# Nanobody replacements against a tautomerase cis-CaaD-like domain

Target, a tautomerase cis-CaaD-like domain-containing protein (possibly one domain of it): MPLWNIYHPVGAYTAEDKQEMAKRIVDIYIIPRFYVGVLFHEQPKDSFFMGGESRGDFVRIRLDHFARHIADDVEWTASWLRKANAAIAPFVQDRGYHYELHVGETPQQLWLIDGIRPPRPDTAAEKKWKLENRASPYEPSEG

Starting nanobody (VHH): DVQLVESGGGLVQPGGSLRLSCAASESDISPREVAWYRQGPGEQRELVAVINTFSETLYADSVKGRFTISRDNAKNMVYLLMSNLRPEDTAVYYCNRAGDSPWGQGTQVTVSS

Predicted structure:
Amino acid sequence: MPLWNIYHPVGAYTAEDKQEMAKRIVDIYIIPRFYVGVLFHEQPKDSFFMGGESRGDFVRIRLDHFARHIADDVEWTASWLRKANAAIAPFVQDRGYHYELHVGETPQQLWLIDGIRPPRPDTAAEKKWKLENRASPYEPSEG
Amino acid sequence: DVQLVESGGGLVQPGGSLRLSCAASESDISPREVAWYRQGPGEQRELVAVINTFSETLYADSVKGRFTISRDNAKNMVYLLMSNLRPEDTAVYYCNRAGDSPWGQGTQVTVSS
């Protein structure tokens, strides 16, 4: 249920770029692949401001995760941010864009996928969802 | 689409070991998530092990502690080291780049009692 909202300049990315970014992004996770959503939002220069200045050279990324209660682990968090940065670097850093990414968390019990609450991490049900790459009913003890 | 080619299967005794290899037929621009699957006679394909871009792994419960997935990005290779093999591990093993790869021919592993 990670959702990546990528706000970028009009014309920054081709359809091929977006497809490759989305594939690189999903590949930083180990969860079911269908959990990971990526939305691209074109921003005209007159609708995108940083520091009070119009920007045509900035990419702003808002990432929403289900909460895993690991934000207190500074080493793990720094390592994860390096992985996220490595995944997107060919499309931001390597293209000379300024960029900023932040992560918000939402309690897992507030998530619904195809009418089903997702199973807890590292359960048999989650592994089944990963194998099948879709939501399916499971035993309530794994919720 | 990148075609992945499986190799390293064979006939082994129970308790034995094998290392399967998964090679790309073309150069890869970047590492991707790769998974090993297996399919026994008359069964559906099942997930065995996963390795992501950063070498984080996930295993099916039936193989956890016996199998190890690994990658060598310099060689564009993914391996499955299978230890303490059991007759129920008998299957055709496939590697696949999830969402990207057509299925290969697989490699047969037969564990004879």

The site is largely helical, with charged target residues such as E20, K23, R24, D27, K83, K127 and K130 around a loop containing Y29, I30 and I31. In the starting complex, the binder's CDR1 faces the helix carrying E20 and D27, its CDR2 lies over I28 and I30, and its CDR3 reaches K23 and the target's R33. The binder's framework meets target K127 and L131. Numbering runs sequentially along each chain and follows no antibody scheme.

All structures and outcomes here are computed predictions, with no experimental check. Each mutant is built on and compared with the baseline, the best design up to that point. Replacements always refer to the binder.

## R32E, N52S, T53R and L58F

With R32E, N52S, T53R and L58F together, predicted binding is much weaker. In the baseline, binder R32 forms salt bridges with target E20 and D27. Binder N52 and T53 hydrogen-bond to the target backbone at I28 and D27 respectively, and L58 rests against target I30 and K127.

The mutant cannot be placed reliably, so its contacts are unknown. A glutamate facing two acidic residues is a plausible cause, but any of the replacements could contribute. The starting design remains the baseline.

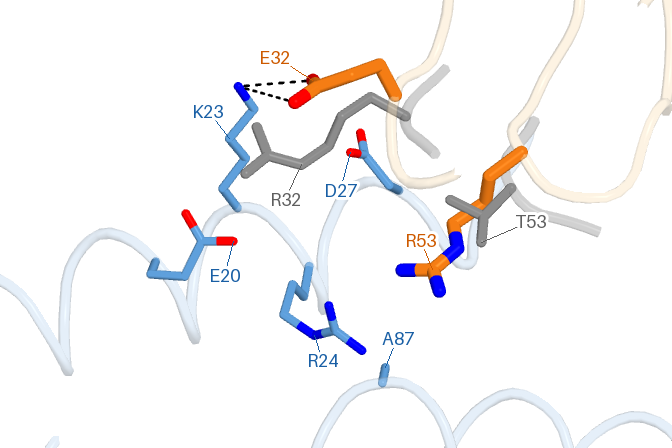
R32E and T53R near target E20, K23, R24 and D27, with old side chains in gray, new ones in orange and target residues in blue. Each close-up shows one of several predicted models, with close polar atoms joined by dashes; the discussion ignores those that don't recur across predictions.

## T57M

T57M leaves predicted affinity about the same. Threonine at this CDR2 position only grazes target I30, and so does methionine. The longer, more hydrophobic side chain apparently finds no extra surface to cover, and T57 stays.

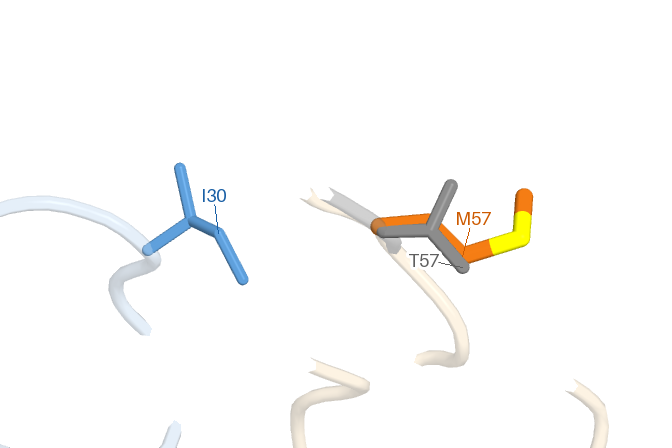
T57M beside target I30.

## T53S

The T53S mutant is predicted to bind about as well as the baseline. Serine keeps the hydroxyl and the hydrogen bond to the backbone of target D27. The bond between the two main chains at this spot disappears, and binder R32 no longer lies against D27. The threonine's methyl group seems to matter little here, but removing it brings no gain, so T53 is kept.

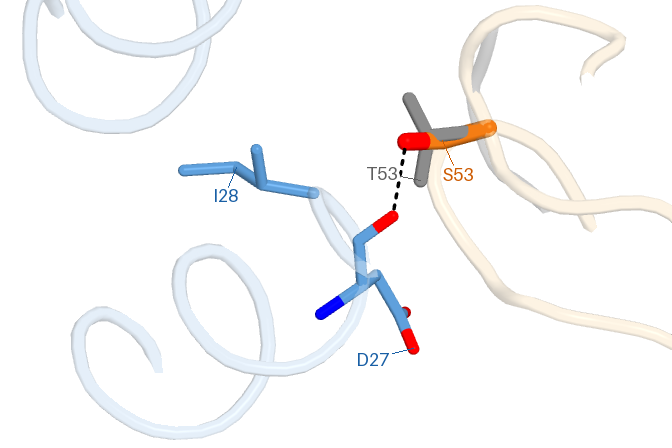
T53S with target D27 and I28.

## E33R, F54W, L58V and A98E

Combining E33R, F54W, L58V and A98E gives higher predicted affinity. In CDR1, binder E33 forms salt bridges with the target's R33 and K130 but sits close to the like-charged target D27. Arginine gives up those bridges and removes that repulsion. It keeps the backbone hydrogen bond to D27, lies along target D27, Y29 and I30, and hydrogen-bonds to the backbone of Y29 and I31. A long side chain ending in hydrogen-bond donors is well suited to a loop's exposed carbonyls.

In CDR2, binder F54 touches target I28 and K83. The larger tryptophan keeps both, extends to W76 and W80, and hydrogen-bonds to the I28 backbone. Binder V58 retains the leucine's contact with target I30 but not with K127. In CDR3, E98 still leans on the target's R33, though without the alanine's backbone hydrogen bond.

The new contacts at positions 33 and 54 are an appealing explanation, but this mutant cannot apportion the credit. All four replacements enter the baseline.

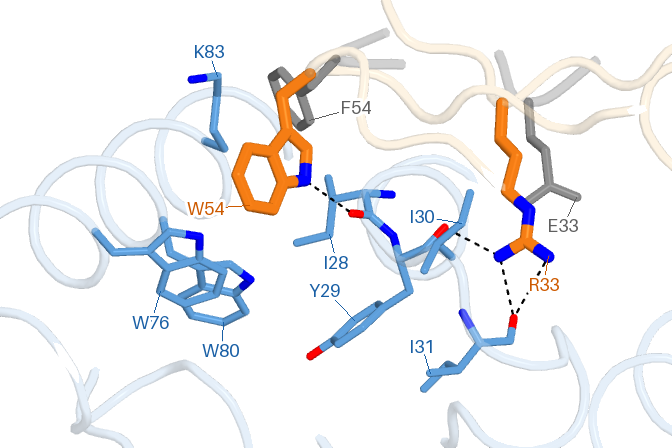
E33R and F54W with target I28, Y29, I30, I31, W76, W80 and K83.

## T57F

T57F is computed to be strongly unfavorable. The threonine makes only marginal contact with target I30, and the mutant has no dependable binding orientation, so lost contacts explain little. Since flexible methionine is tolerated in the starting design, the rigid ring may crowd the interface or distort CDR2. The baseline is unchanged.

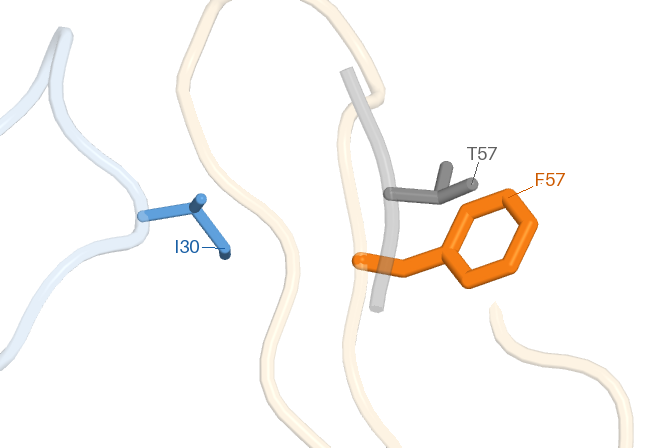
T57F next to target I30.

## V34I

Predicted binding is essentially unchanged by V34I. Neither valine nor isoleucine at this CDR1 position makes lasting contact with the target. The binder appears to absorb the extra carbon without consequence, and V34 is retained.

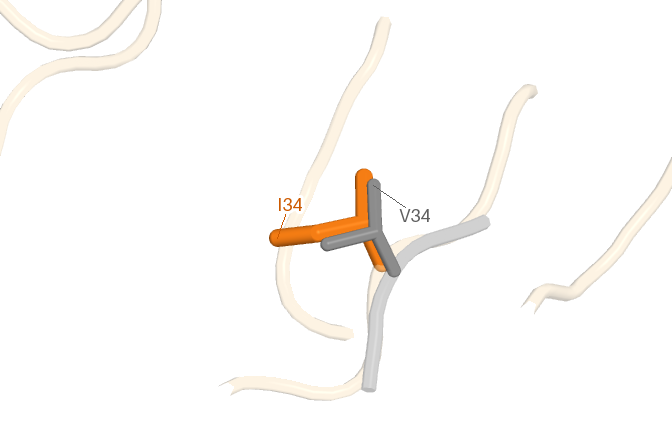
V34I, with no target residue near enough to be drawn.

## R32Q, R33Q, E56Q and R97L

The mutant carrying R32Q, R33Q, E56Q and R97L is expected to be a far weaker binder. It neutralizes the binder's R32 and R97, which form salt bridges with target E20 and D27 respectively. It also shortens binder residue 33, which reaches the target loop backbone, and removes the charge from E56, beside target I30.

No convincing complex emerges. Stripping so much positive charge from around the acidic helix face is a likely cause, though the individual effects cannot be separated. None of these replacements is kept.

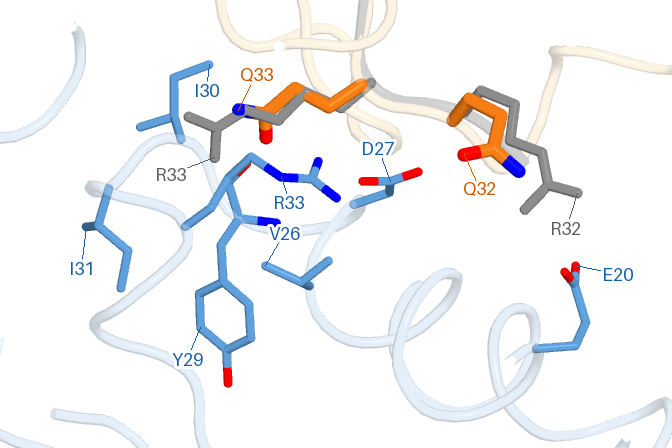
R33Q and R32Q laid onto the baseline pose, near target E20, D27, Y29, I30 and I31.

## R32D, I51Y, E56D and Y59W

Predicted affinity is far lower with R32D, I51Y, E56D and Y59W. Aspartate puts a negative charge where binder R32 pairs with target E20. Tyrosine adds bulk at I51, which only brushes target I30. The remaining replacements shorten E56, also against I30, and enlarge Y59, which has a backbone hydrogen bond to target K127.

The mutant's placement is too uncertain for new contacts to be read. Charge repulsion and crowding in CDR2 are both possible, and the baseline stands.

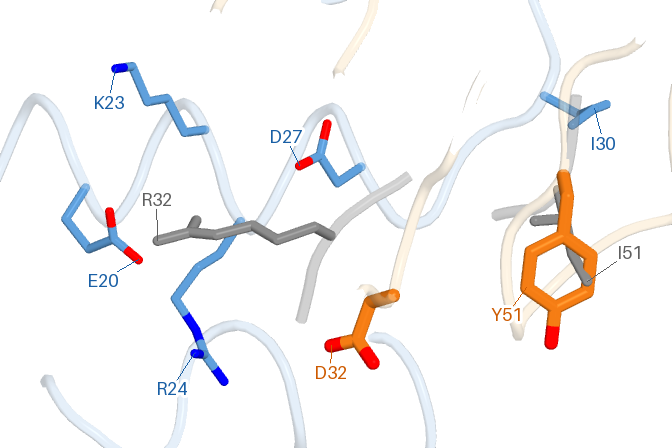
R32D and I51Y laid onto the baseline pose, with target E20, K23, R24, D27 and I30.

## I51F

On its own, I51F makes predicted binding much weaker. The isoleucine's slight contact with target I30 can hardly explain why the mutant fails to dock reliably. This position usually points into a nanobody's core at the base of CDR2, so a ring may disturb the loop's support. By extension, I51Y might have been enough to harm the previous mutant. I51 stays.

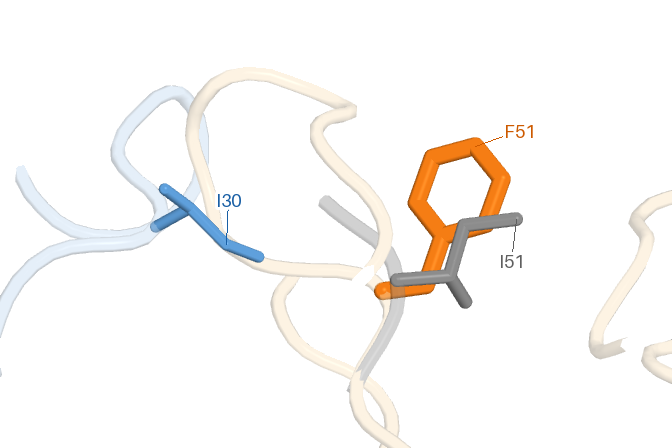
I51F laid onto the baseline pose, near target I30.

## R97H

The R97H mutant is predicted to bind worse. Arginine at this CDR3 position forms a salt bridge with target D27, whereas the shorter, mostly neutral histidine only skims the target's R33. Binder R32 shifts to pair with D27 and gives up its bridge to target E20. This suggests that both arginines are needed to serve both acids, and R97 is kept.

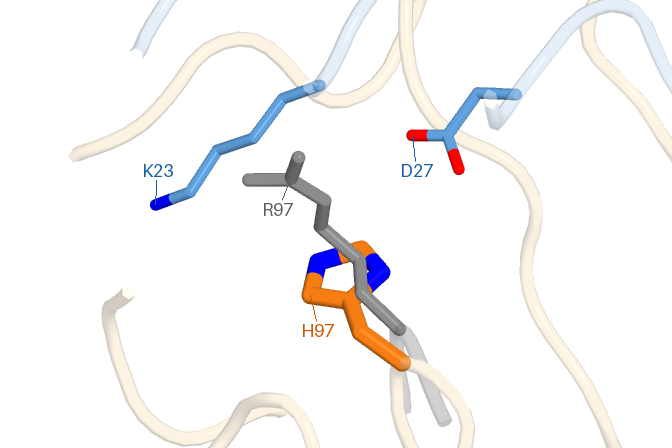
R97H with target K23 and D27.

## R32K, I51R, N52G and Y59F

Together, R32K, I51R, N52G and Y59F are computed to be highly unfavorable. Lysine preserves the charge that binder R32 offers target E20, and phenylalanine could in principle preserve the backbone bond from Y59 to target K127. Glycine, however, removes the N52 side chain, which hydrogen-bonds to the target's I28 backbone and nestles against I28, Y29 and I30. Arginine at 51 brings size and charge to a probably buried position.

With no trustworthy complex to inspect, these last two are suspects only. The baseline carries on unchanged.

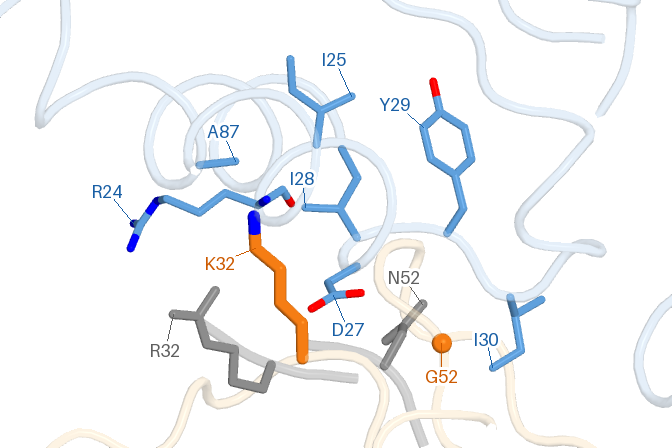
N52G and R32K laid onto the baseline pose, with target R24, D27, I28, Y29 and I30.

## R33D

R33D sharply lowers predicted affinity, and the mutant has no well-defined position on the target. Aspartate lacks the length to lie along target D27, Y29 and I30 as the arginine does, and it cannot donate side-chain hydrogen bonds to the loop backbone. It also brings a negative charge close to D27.

The starting design does dock with glutamate here, so charge may be only part of the reason, with reach or the surrounding replacements also playing a role. The binder keeps R33.

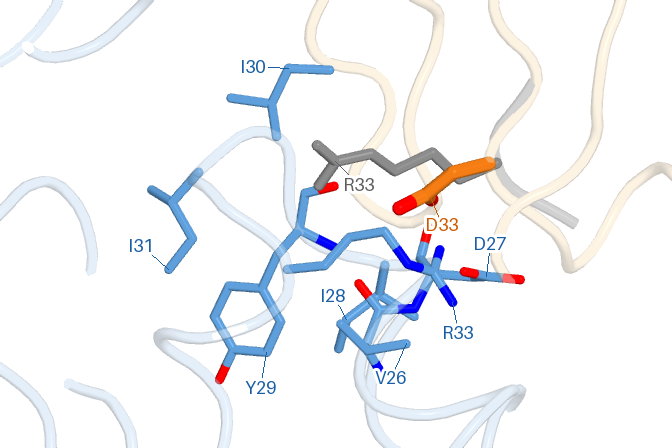
R33D laid onto the baseline pose, among target V26, D27, Y29, I30 and I31.

## S55G

With S55G, predicted binding is stronger. Neither serine nor glycine at this CDR2 position holds a contact with the target, but other residues shift. Binder R32 now lies against target K23, despite their like charges, and the binder's R33 trades contact with target Y29 for V26. Binder N52 draws away from target I28 and Y29.

These exchanges do not clearly explain the gain. Glycine permits backbone angles that other residues resist, so it may ease the turn beside binder W54. This mutant becomes the baseline.

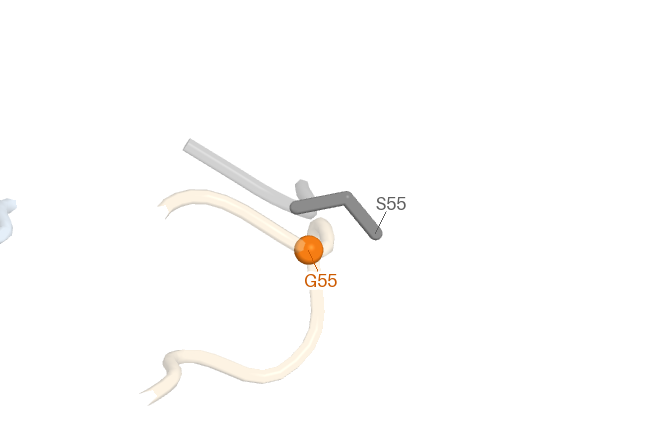
S55G, with no target residue close enough to be shown.

## W54D

W54D is expected to give a much weaker binder. In the current baseline, the tryptophan covers target K83 and A86. Aspartate could in principle pair with the lysine, yet the mutant settles into no credible complex. Both phenylalanine and tryptophan support docking, which suggests that this patch needs a broad nonpolar surface more than an opposite charge. W54 is retained.

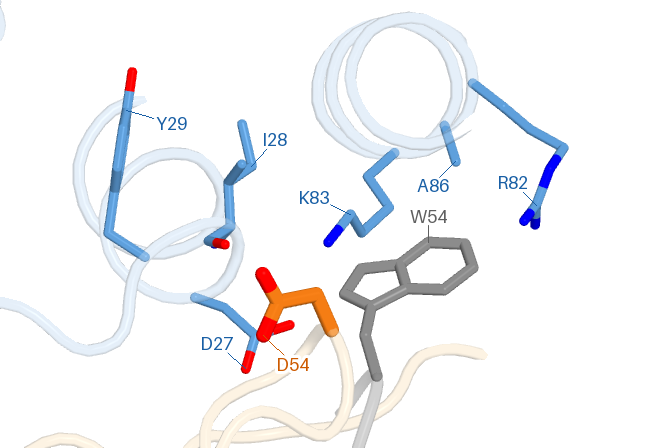
W54D laid onto the baseline pose, near target I28, R82, K83 and A86.

## S30T

The S30T mutant is predicted to bind far worse. Serine at this CDR1 position just reaches target E20, and threonine makes no persistent contact. Binder P31 loses its contact with target R24, and R32 leaves K23 and gains a salt bridge with D27. Binder T53 gains hydrogen bonds to the D27 backbone.

The branched side chain may reposition CDR1, but this mix of gains and losses does not account for so large a drop. S30 stays.

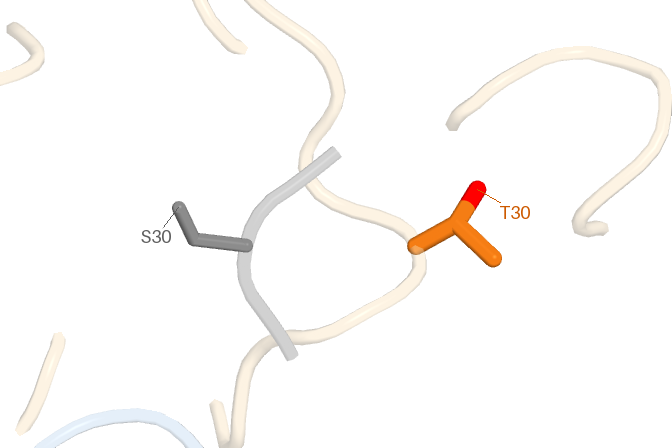
S30T with the baseline binder laid onto the mutant's pose, and no target residue near enough to be drawn.

## R32Y

Predicted affinity is lower with R32Y. Binder R32 has a salt bridge with target E20 and lies against K23. Tyrosine touches and hydrogen-bonds to E20, but loses the charge pairing and the K23 contact. Elsewhere, the binder's R33 leaves target V26 and N52 leaves D27, while T53 moves closer to D27 and D100 gains a salt bridge with the target's R33.

A neutral hydrogen bond appears to be an incomplete substitute for the salt bridge, even with the repulsion from K23 gone. The baseline keeps R32.

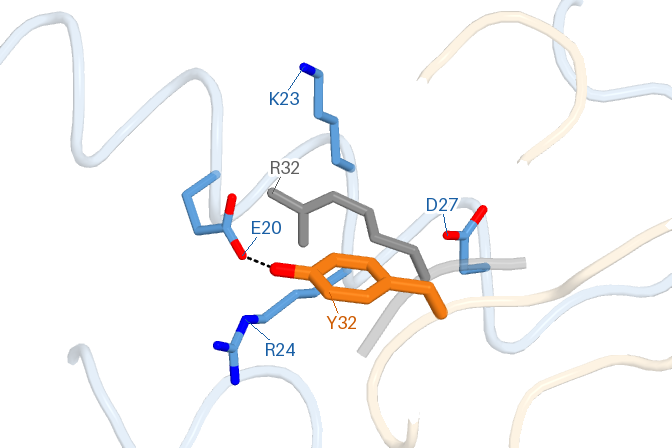
R32Y with target E20, K23, R24 and D27.

## The resulting design

The best design overall is the S55G mutant: DVQLVESGGGLVQPGGSLRLSCAASESDISPRRVAWYRQGPGEQRELVAVINTWGETVYADSVKGRFTISRDNAKNMVYLLMSNLRPEDTAVYYCNREGDSPWGQGTQVTVSS

It carries E33R, F54W, S55G, L58V and A98E. Its predicted binding is far stronger than that of the starting nanobody, although the modelled interface is only moderately confident.

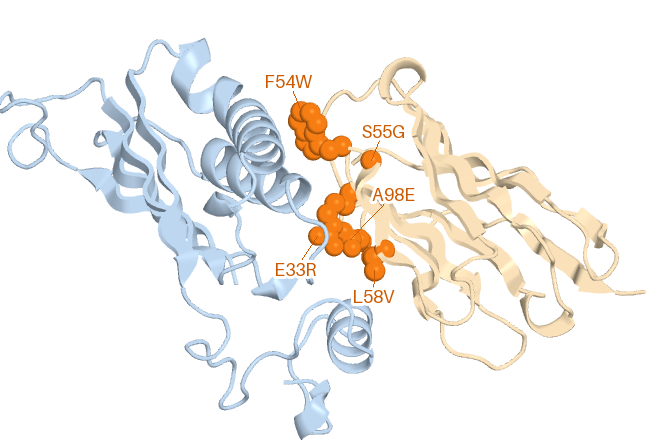
The whole final complex, with the target in pale blue, the binder in pale orange and the side chains that differ from the start as orange spheres.

## What this target wants from a binder

The predictions favor arginines facing the acidic helix and its adjoining loop. Binder R32 pairs with target E20, and the binder's R33 lies across V26, D27 and I30 while hydrogen-bonding to the backbone of Y29 and I31. Binder R97 is also preferred over histidine, although its bridge to D27 is not seen in the final complex.

In CDR2, they favor an aromatic side chain at 54 against target K83 and A86, followed by glycine at 55. Small polar residues at 52 and 53 hydrogen-bond to target D27, while V50 and V58 cover I30. Around the edge, binder E56, D61, E98 and D100 pair with target K83, K127, R33 and K23 respectively, and binder L47 meets L131. The value of these outer contacts has not been isolated.

The single replacements computed to be unfavorable are aspartate at 33 or 54, tyrosine at 32, histidine at 97, phenylalanine at 51 or 57, and threonine at 30. Positions 30, 51 and 57 hardly meet the target, so a lack of contact does not make a position safe to enlarge.